# A minibinder for the helical face of Q9ZU90

The binder covers a largely hydrophobic helical surface near the N-terminus of its target, UniProt Q9ZU90, and reaches across to a more polar patch near the C-terminus.

Target sequence: MKTELEEEEEEEWRSVHEVLLIVLPYLHSLFELLSMIRVSRSLRDAIRDETALWTKLVIEPPLSSRLTDDILSEFSSKSAGKLKTLILRQCLMVTNKGLRRVVDANPLITKIIVPGCSGLTPEGIMECVESLSKNNHKLETLHINGVNGFTKQHLSALYTYLSSEGTIDLEVCPKCDEVRMIPSCSRESCNQKQRKCRGCWLCIPRCAECAVCLVGSDTESQEAACGNDDVLCLECWLVLPKCRFCNKPYCTNHSSRRHEIAITDAASRPSFECEACYYRAGTNPYEVDYQI

Starting minibinder, 100 residues: TDQERINDYMQEANELQDEGNYELAVLMFFLAIFISREHNDKTMVAQIYNRLATLFSQMGNHELAIWWYRFALDVATELGDDETIQDVRDELERIKSQHE

The predicted pose of the binder on its target:
Amino acid sequence: MKTELEEEEEEEWRSVHEVLLIVLPYLHSLFELLSMIRVSRSLRDAIRDETALWTKLVIEPPLSSRLTDDILSEFSSKSAGKLKTLILRQCLMVTNKGLRRVVDANPLITKIIVPGCSGLTPEGIMECVESLSKNNHKLETLHINGVNGFTKQHLSALYTYLSSEGTIDLEVCPKCDEVRMIPSCSRESCNQKQRKCRGCWLCIPRCAECAVCLVGSDTESQEAACGNDDVLCLECWLVLPKCRFCNKPYCTNHSSRRHEIAITDAASRPSFECEACYYRAGTNPYEVDYQI
Amino acid sequence: TDQERINDYMQEANELQDEGNYELAVLMFFLAIFISREHNDKTMVAQIYNRLATLFSQMGNHELAIWWYRFALDVATELGDDETIQDVRDELERIKSQHE
């Protein structure tokens, strides 16, 4: 009793499901999954039933601001103990207890990436890594930049739990002897044998956008609008949008500070006003009249 | 080429969205996103985020629409793409007026 309409519905359903199977391996974040479950009951049911999606859990803005320890446990439980990769970006409400709960329930985790999770401490990280090591399990990746208070002793102990090729995003800065993130530099002149630029953000002046070092006689730094003496390499300065009044750009991380100028301007490209110029114009009536 | 695949997915997704087939349109937009991210084509990524936001707005899910517009705005601001920035702000204002 199949009609032509019923065949078309079955074909459309298979087509949607077939495309979903192609998309599933590329899903990056929890927000993408949640967006898809809001499209239809069919997608929600297909995603709910696919436990392989949950071997990697990625939580980042905007959801990271809402993530509590209990919510984290709820979402991690969907992996049924098979979670391998945990990525939490700027999850300020996650504590050592919440992370430990996830790790204890998921002994197969090989990657922990928790940048900007300021509710975590070195002690909490150590406990999680020790818990994972119980069955000769080796952690492959530990990114903990933004967790304050790591010492050399912590770092040494953490490396005993990693695989031989495992990485931690902190190291002892050769300039200040503190445990810091040391950015890589892509300049060819800084290739392995030119280690003058090896040092943390406090010790080595770097482009605020691309992190290349700005040391040496051949490098010129350009002033950024970002403040705090932030500087840019010439290449980044040239491509970043500039303040209409002072010609200084923001780096990408500070681009939200732009004050956009109305489109009635006949300029060939859109423009903005940086915070410093914006507030100066509000207190300096003499300078306002020359701007368009 | 991968650029031709992105363009084909975007064209098909737009047609599907116009027909009200939101399930398949969303999936096509995600295929285009994944290729665009691999090629670091942030201009295309911002355009696709904007289309996803419009799709969720058409479905009546204004909360998701606002968040996808914010993603589009973040990328467009990074690029200095003021045309996209203005388009996104116009759409956010339309959603706000509908909620009042």

All structures and outcomes here come from computation, not experiment. Each candidate is made from, and compared with, the parent sequence, meaning the best design so far. Edits always refer to the binder.

## The rim and the C-terminal patch

What comes of Asp74→Tyr in helix 4 with Asp82→Gln in helix 5?

The pair is predicted to be neutral, so the parent sequence stays. Asp74 has no stable partner, whereas tyrosine lies against target Pro61 and Pro62. Position 82 goes from grazing target Pro270 to meeting target Glu260. Binder Glu63 loses its salt bridge to target Arg66, which may offset the added packing.

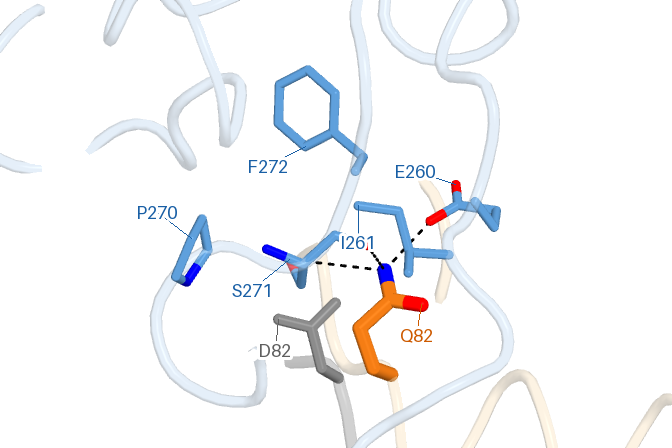
Asp82→Gln near target Glu260 and Pro270, with the old side chain gray, the new one orange and target residues blue. In every panel, a dashed line is a polar contact in that particular model; only those that persist from model to model count as bonds in the text.

And if Asp82→Gln comes with the loop edit Asn61→Asp?

This too is neutral by the score and is set aside. Asp61 turns a faint contact with target Arg38 into a salt bridge, and Gln82 rests on target Ile263. Exposed charge pairs compete with water, perhaps limiting the benefit.

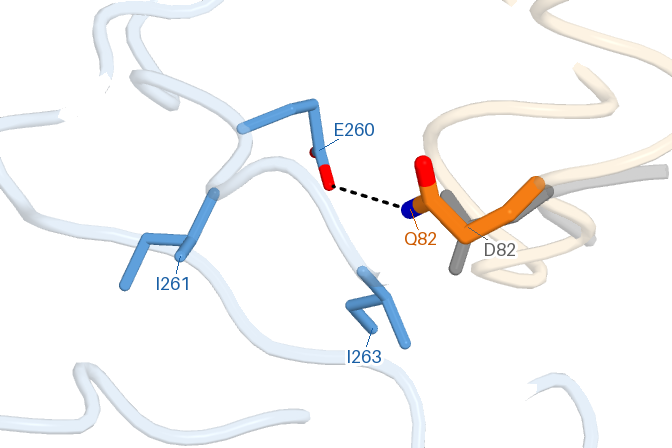
Asp82→Gln near target Glu260 and Ile263, with the old binder overlaid on the new pose.

How does Glu78→Asp in helix 4 fare alongside Asp82→Gln?

The model finds it slightly more likely to bind, and both edits enter the parent sequence. Glu78 only brushes target Thr252, but the shorter aspartate forms a salt bridge with target Arg258. Gln82 settles against target Arg269 and Pro270. Either edit could contribute.

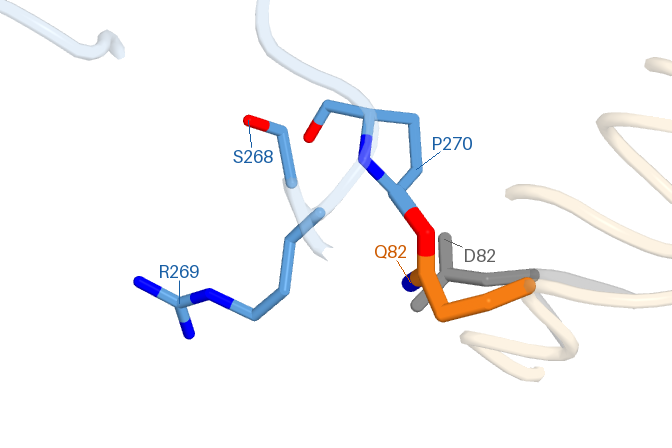
Asp82→Gln near target Arg269 and Pro270, with the old binder overlaid on the new pose.

What about Leu52→Met in helix 3 with the reversal Asp78→Glu?

This candidate is inferior by the score and is dropped. Neither side chain at 52 steadily engages the target, while Glu78 gives up the salt bridge to target Arg258. That loss is a plausible cause, though methionine could also disturb the binder's own packing.

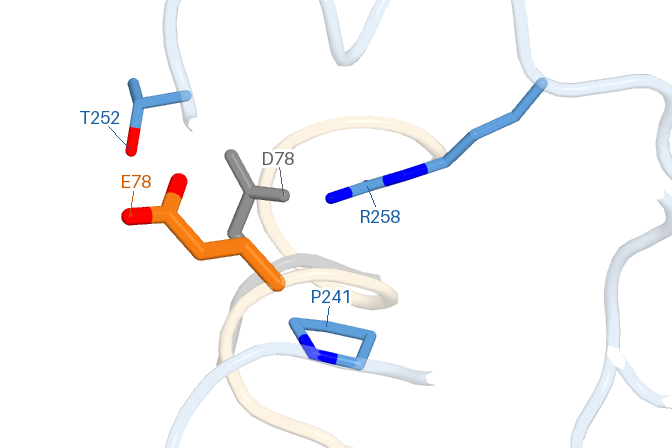
Asp78→Glu beside target Pro241, Thr252 and Arg258.

What if Asp78→Glu is paired with Arg70→Leu, also in helix 4?

The combination is predicted to be deleterious and is not kept. Position 70 has no lasting target contact before or after. The bridge to target Arg258 disappears again, and a new backbone hydrogen bond between binder Thr77 and that arginine apparently fails to compensate.

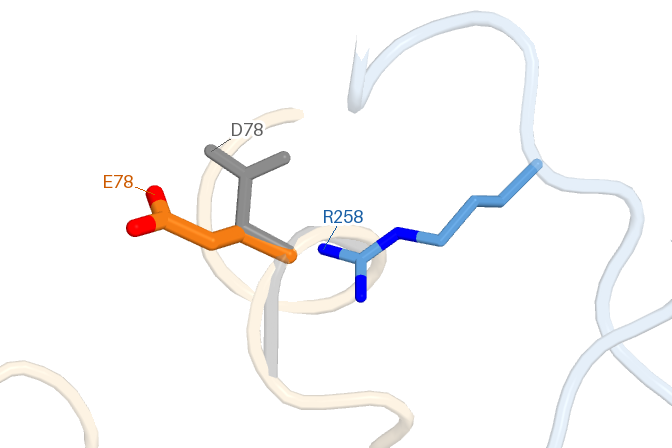
Asp78→Glu beside target Arg258, with the old binder overlaid on the new pose.

How does Asp78→Glu do with Gln86→Glu in helix 5?

Binding is less likely by the model, so the parent sequence stands. Position 86 stays out of the interface, and Glu78 holds no steady contact in place of the salt bridge. A decline with three different companion edits suggests that aspartate positions its charge better in this parent sequence.

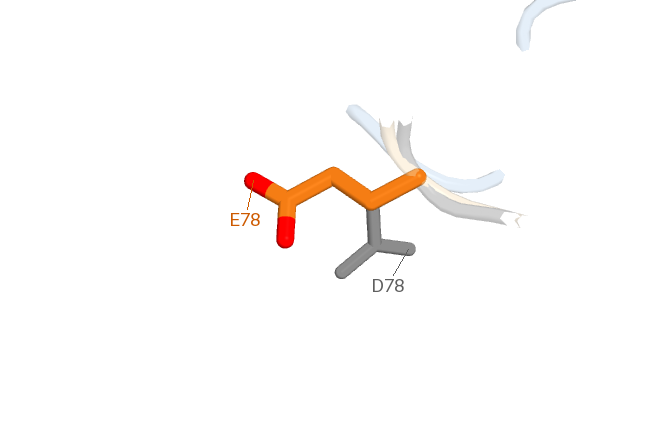
Asp78→Glu, with the old binder overlaid on the new pose and no target residue near enough to draw.

## The central helical face

What follows from Phe30→Ile in helix 2 and Trp68→Tyr in helix 4?

Together they are predicted to be beneficial, and both are carried forward. Phe30 lies on target Glu32 and Met36, whereas the branched isoleucine reaches target Val23 and Leu27, a natural aliphatic match. Tyr68 retains tryptophan's packing against target Phe31 and Ser35 and its hydrogen bond to that serine, but leaves target Glu32. Elsewhere, binder Val26 gains target Met36, and binder Asp78 gains target Thr252.

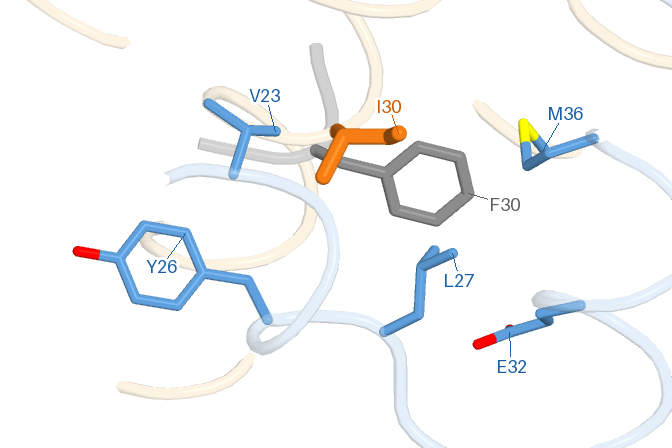
Phe30→Ile among target Val23, Leu27, Glu32 and Met36.

Where do Ile30→Phe, Asn61→Glu and Asp78→Glu lead?

The score is about level, and none is adopted. Phe30 swaps target Val23 and Leu27 for Glu32 and Met36. Asp78 now sits against target Thr252 and hydrogen-bonds to target Ser255, but glutamate only skims that patch. Glu61 adds packing and a salt bridge with target Arg38, possibly balancing those changes.

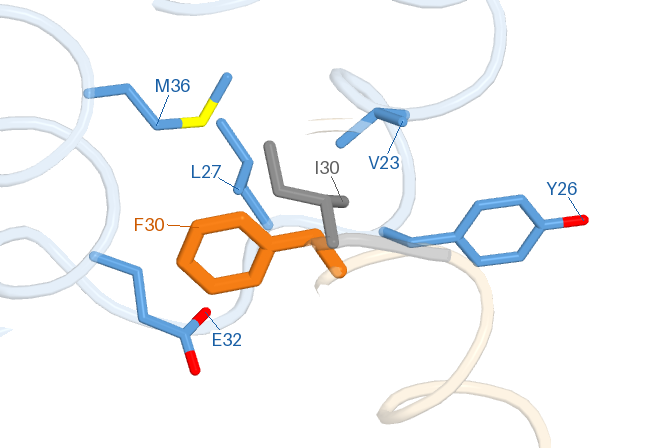
Ile30→Phe among target Val23, Leu27, Glu32 and Met36.

What is the effect of Leu24→Ser in helix 2 with Trp67→Tyr and Thr77→Asn in helix 4?

By the model, this candidate is far less likely to bind, and it is discarded. In the parent sequence, Leu24 covers target Val16, Trp67 lies against target Phe31 and Pro62, and Thr77 lightly touches target Ser255 and Arg258. The edited binder cannot be placed reliably, so its contacts are unknown. Lost hydrophobic surface is a reasonable suspect, but no single edit can be blamed.

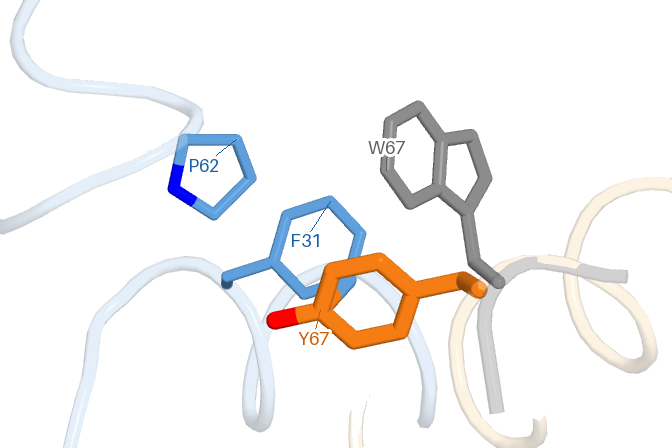
Trp67→Tyr near target Phe31 and Pro62, with the old binder overlaid on the new pose.

What does Tyr68→Trp do alone?

It is predicted to be neutral, and tyrosine stays. Both rings meet target Phe31 and hydrogen-bond to target Ser35, and tryptophan's extra reach to target Glu32 brings no evident gain. This points to Ile30 as the likelier source of the earlier improvement.

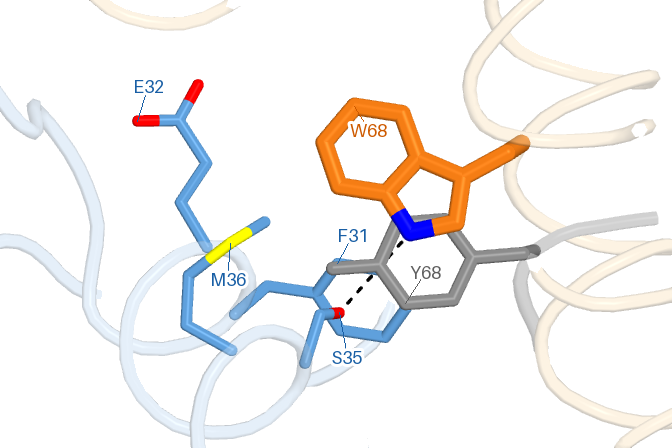
Tyr68→Trp beside target Phe31, Glu32 and Ser35.

And Tyr68→Trp together with Ile30→Phe and Asp78→Glu?

The result is inferior by the score, leaving the parent sequence unchanged. Trp68 preserves the hydrogen bond to target Ser35, but Phe30 leaves target Val23 and Leu27, and Glu78 loses the hold on target Thr252 and Ser255. Since tryptophan alone is neutral, the other edits probably account for the decline.

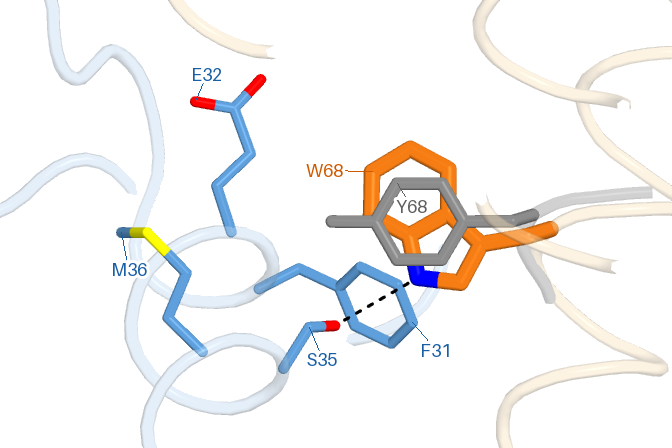
Tyr68→Trp with target Phe31, Glu32, Ser35 and Met36.

## Around target Arg38 and Val39

How do Ile30→Phe and Asn61→Glu fare with Asp78 left in place?

They are predicted to be deleterious and are dropped. Glu61 bridges to target Arg38, but Phe30 again moves to target Glu32 and Met36. The pose shifts, and binder Val26, Leu64 and Asp78 lose target Met36, Ser35 and Thr252, respectively. The contacts do not clearly explain why this pair is neutral when Glu78 accompanies it, so aspartate's advantage may depend on context.

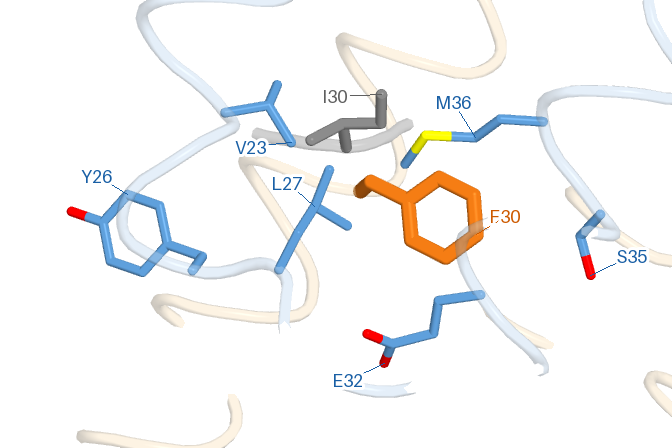
Ile30→Phe near target Val23, Leu27, Glu32, Ser35 and Met36.

What happens when Asn61→Glu joins Leu64→Phe in helix 4?

This candidate is slightly superior by the score and becomes the parent sequence. Where asparagine hardly reaches target Arg38, glutamate lies along it and pairs with its charge. Phe64 keeps leucine's contacts with target Phe31, Ser35 and Arg38, and its larger ring adds target Leu34. Binder Asp78 loses target Thr252. Fuller packing may help, but neither edit is tested alone.

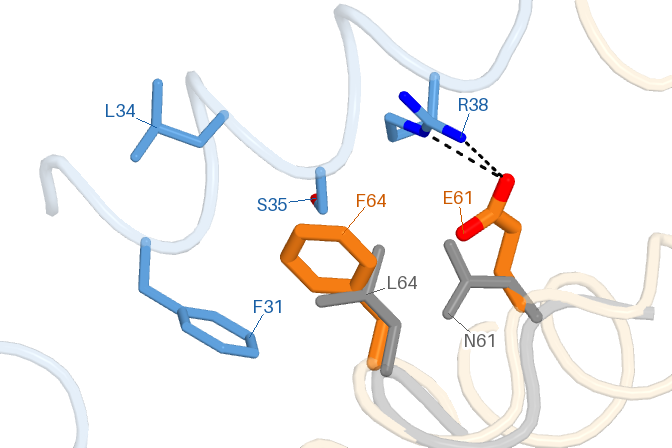
Leu64→Phe and Asn61→Glu near target Phe31, Leu34, Ser35 and Arg38, with the old binder overlaid on the new pose.

What about Ile30→Phe with Met59→Leu in helix 3?

The model rates it about as likely to bind, and it is not adopted. Leucine covers target Val39 as methionine does. Phe30 keeps target Met36 but trades target Val23 and Leu27 for Glu32. In the shifted pose, binder Glu23 loses its hydrogen bond to target Ser40, while binder Leu24 gains target Arg14 and Val16, perhaps in compensation.

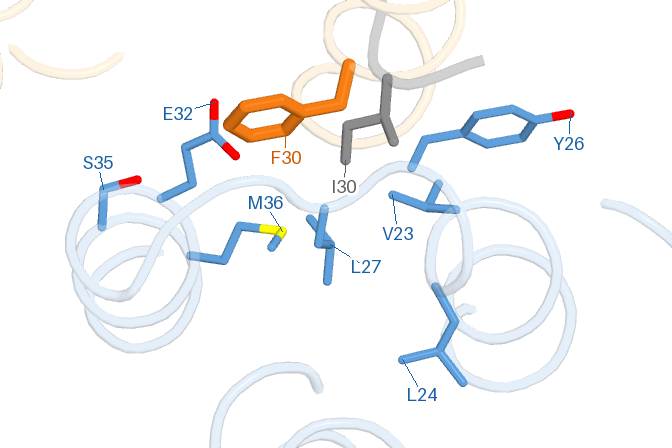
Ile30→Phe surrounded by target Val23, Leu27, Glu32 and Met36.

## The whole interface

The best design carries Phe30→Ile, Asn61→Glu, Leu64→Phe, Trp68→Tyr, Glu78→Asp and Asp82→Gln. By the model, it is far more likely to bind than the starting design, and its interface is confidently predicted.

Final sequence: TDQERINDYMQEANELQDEGNYELAVLMFILAIFISREHNDKTMVAQIYNRLATLFSQMGEHEFAIWYYRFALDVATDLGDQETIQDVRDELERIKSQHE

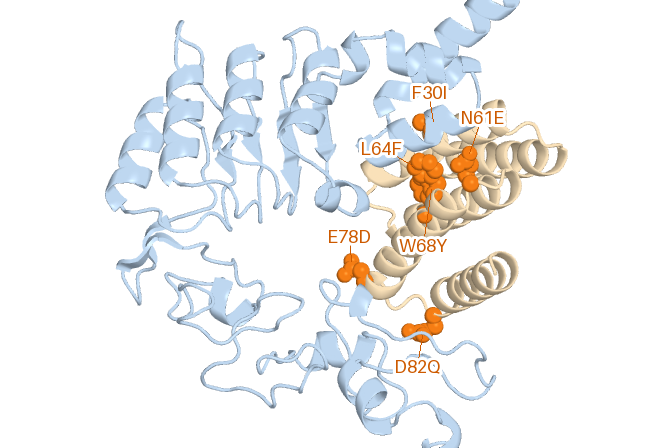
The final complex, with the target pale blue, the binder pale orange and side chains that differ from the start as orange spheres.

The predictions favor a hydrophobic center built on binder helices 2 and 4. Aliphatic Val26, Leu27, Ile30 and Leu31 cover the area around target Val23 and Met36, while binder Phe56 and Met59 cover target Val39. Aromatic residues at binder positions 64, 67, 68 and 71 gather around target Phe31, with either tyrosine or tryptophan at 68 hydrogen-bonding to target Ser35.

At the rim, the favored design offers polar partners: binder Glu23, Arg37, Glu61 and Arg89 meet target Ser40, Glu32, Arg38 and Glu260, respectively. An added salt bridge does not guarantee a predicted gain, however.

The predictions generally prefer aspartate to glutamate at binder position 78, although it is not a steady contact in the final model, and isoleucine to phenylalanine at 30. They weigh most heavily against changing binder Leu24, Trp67 and Thr77 together to more polar residues.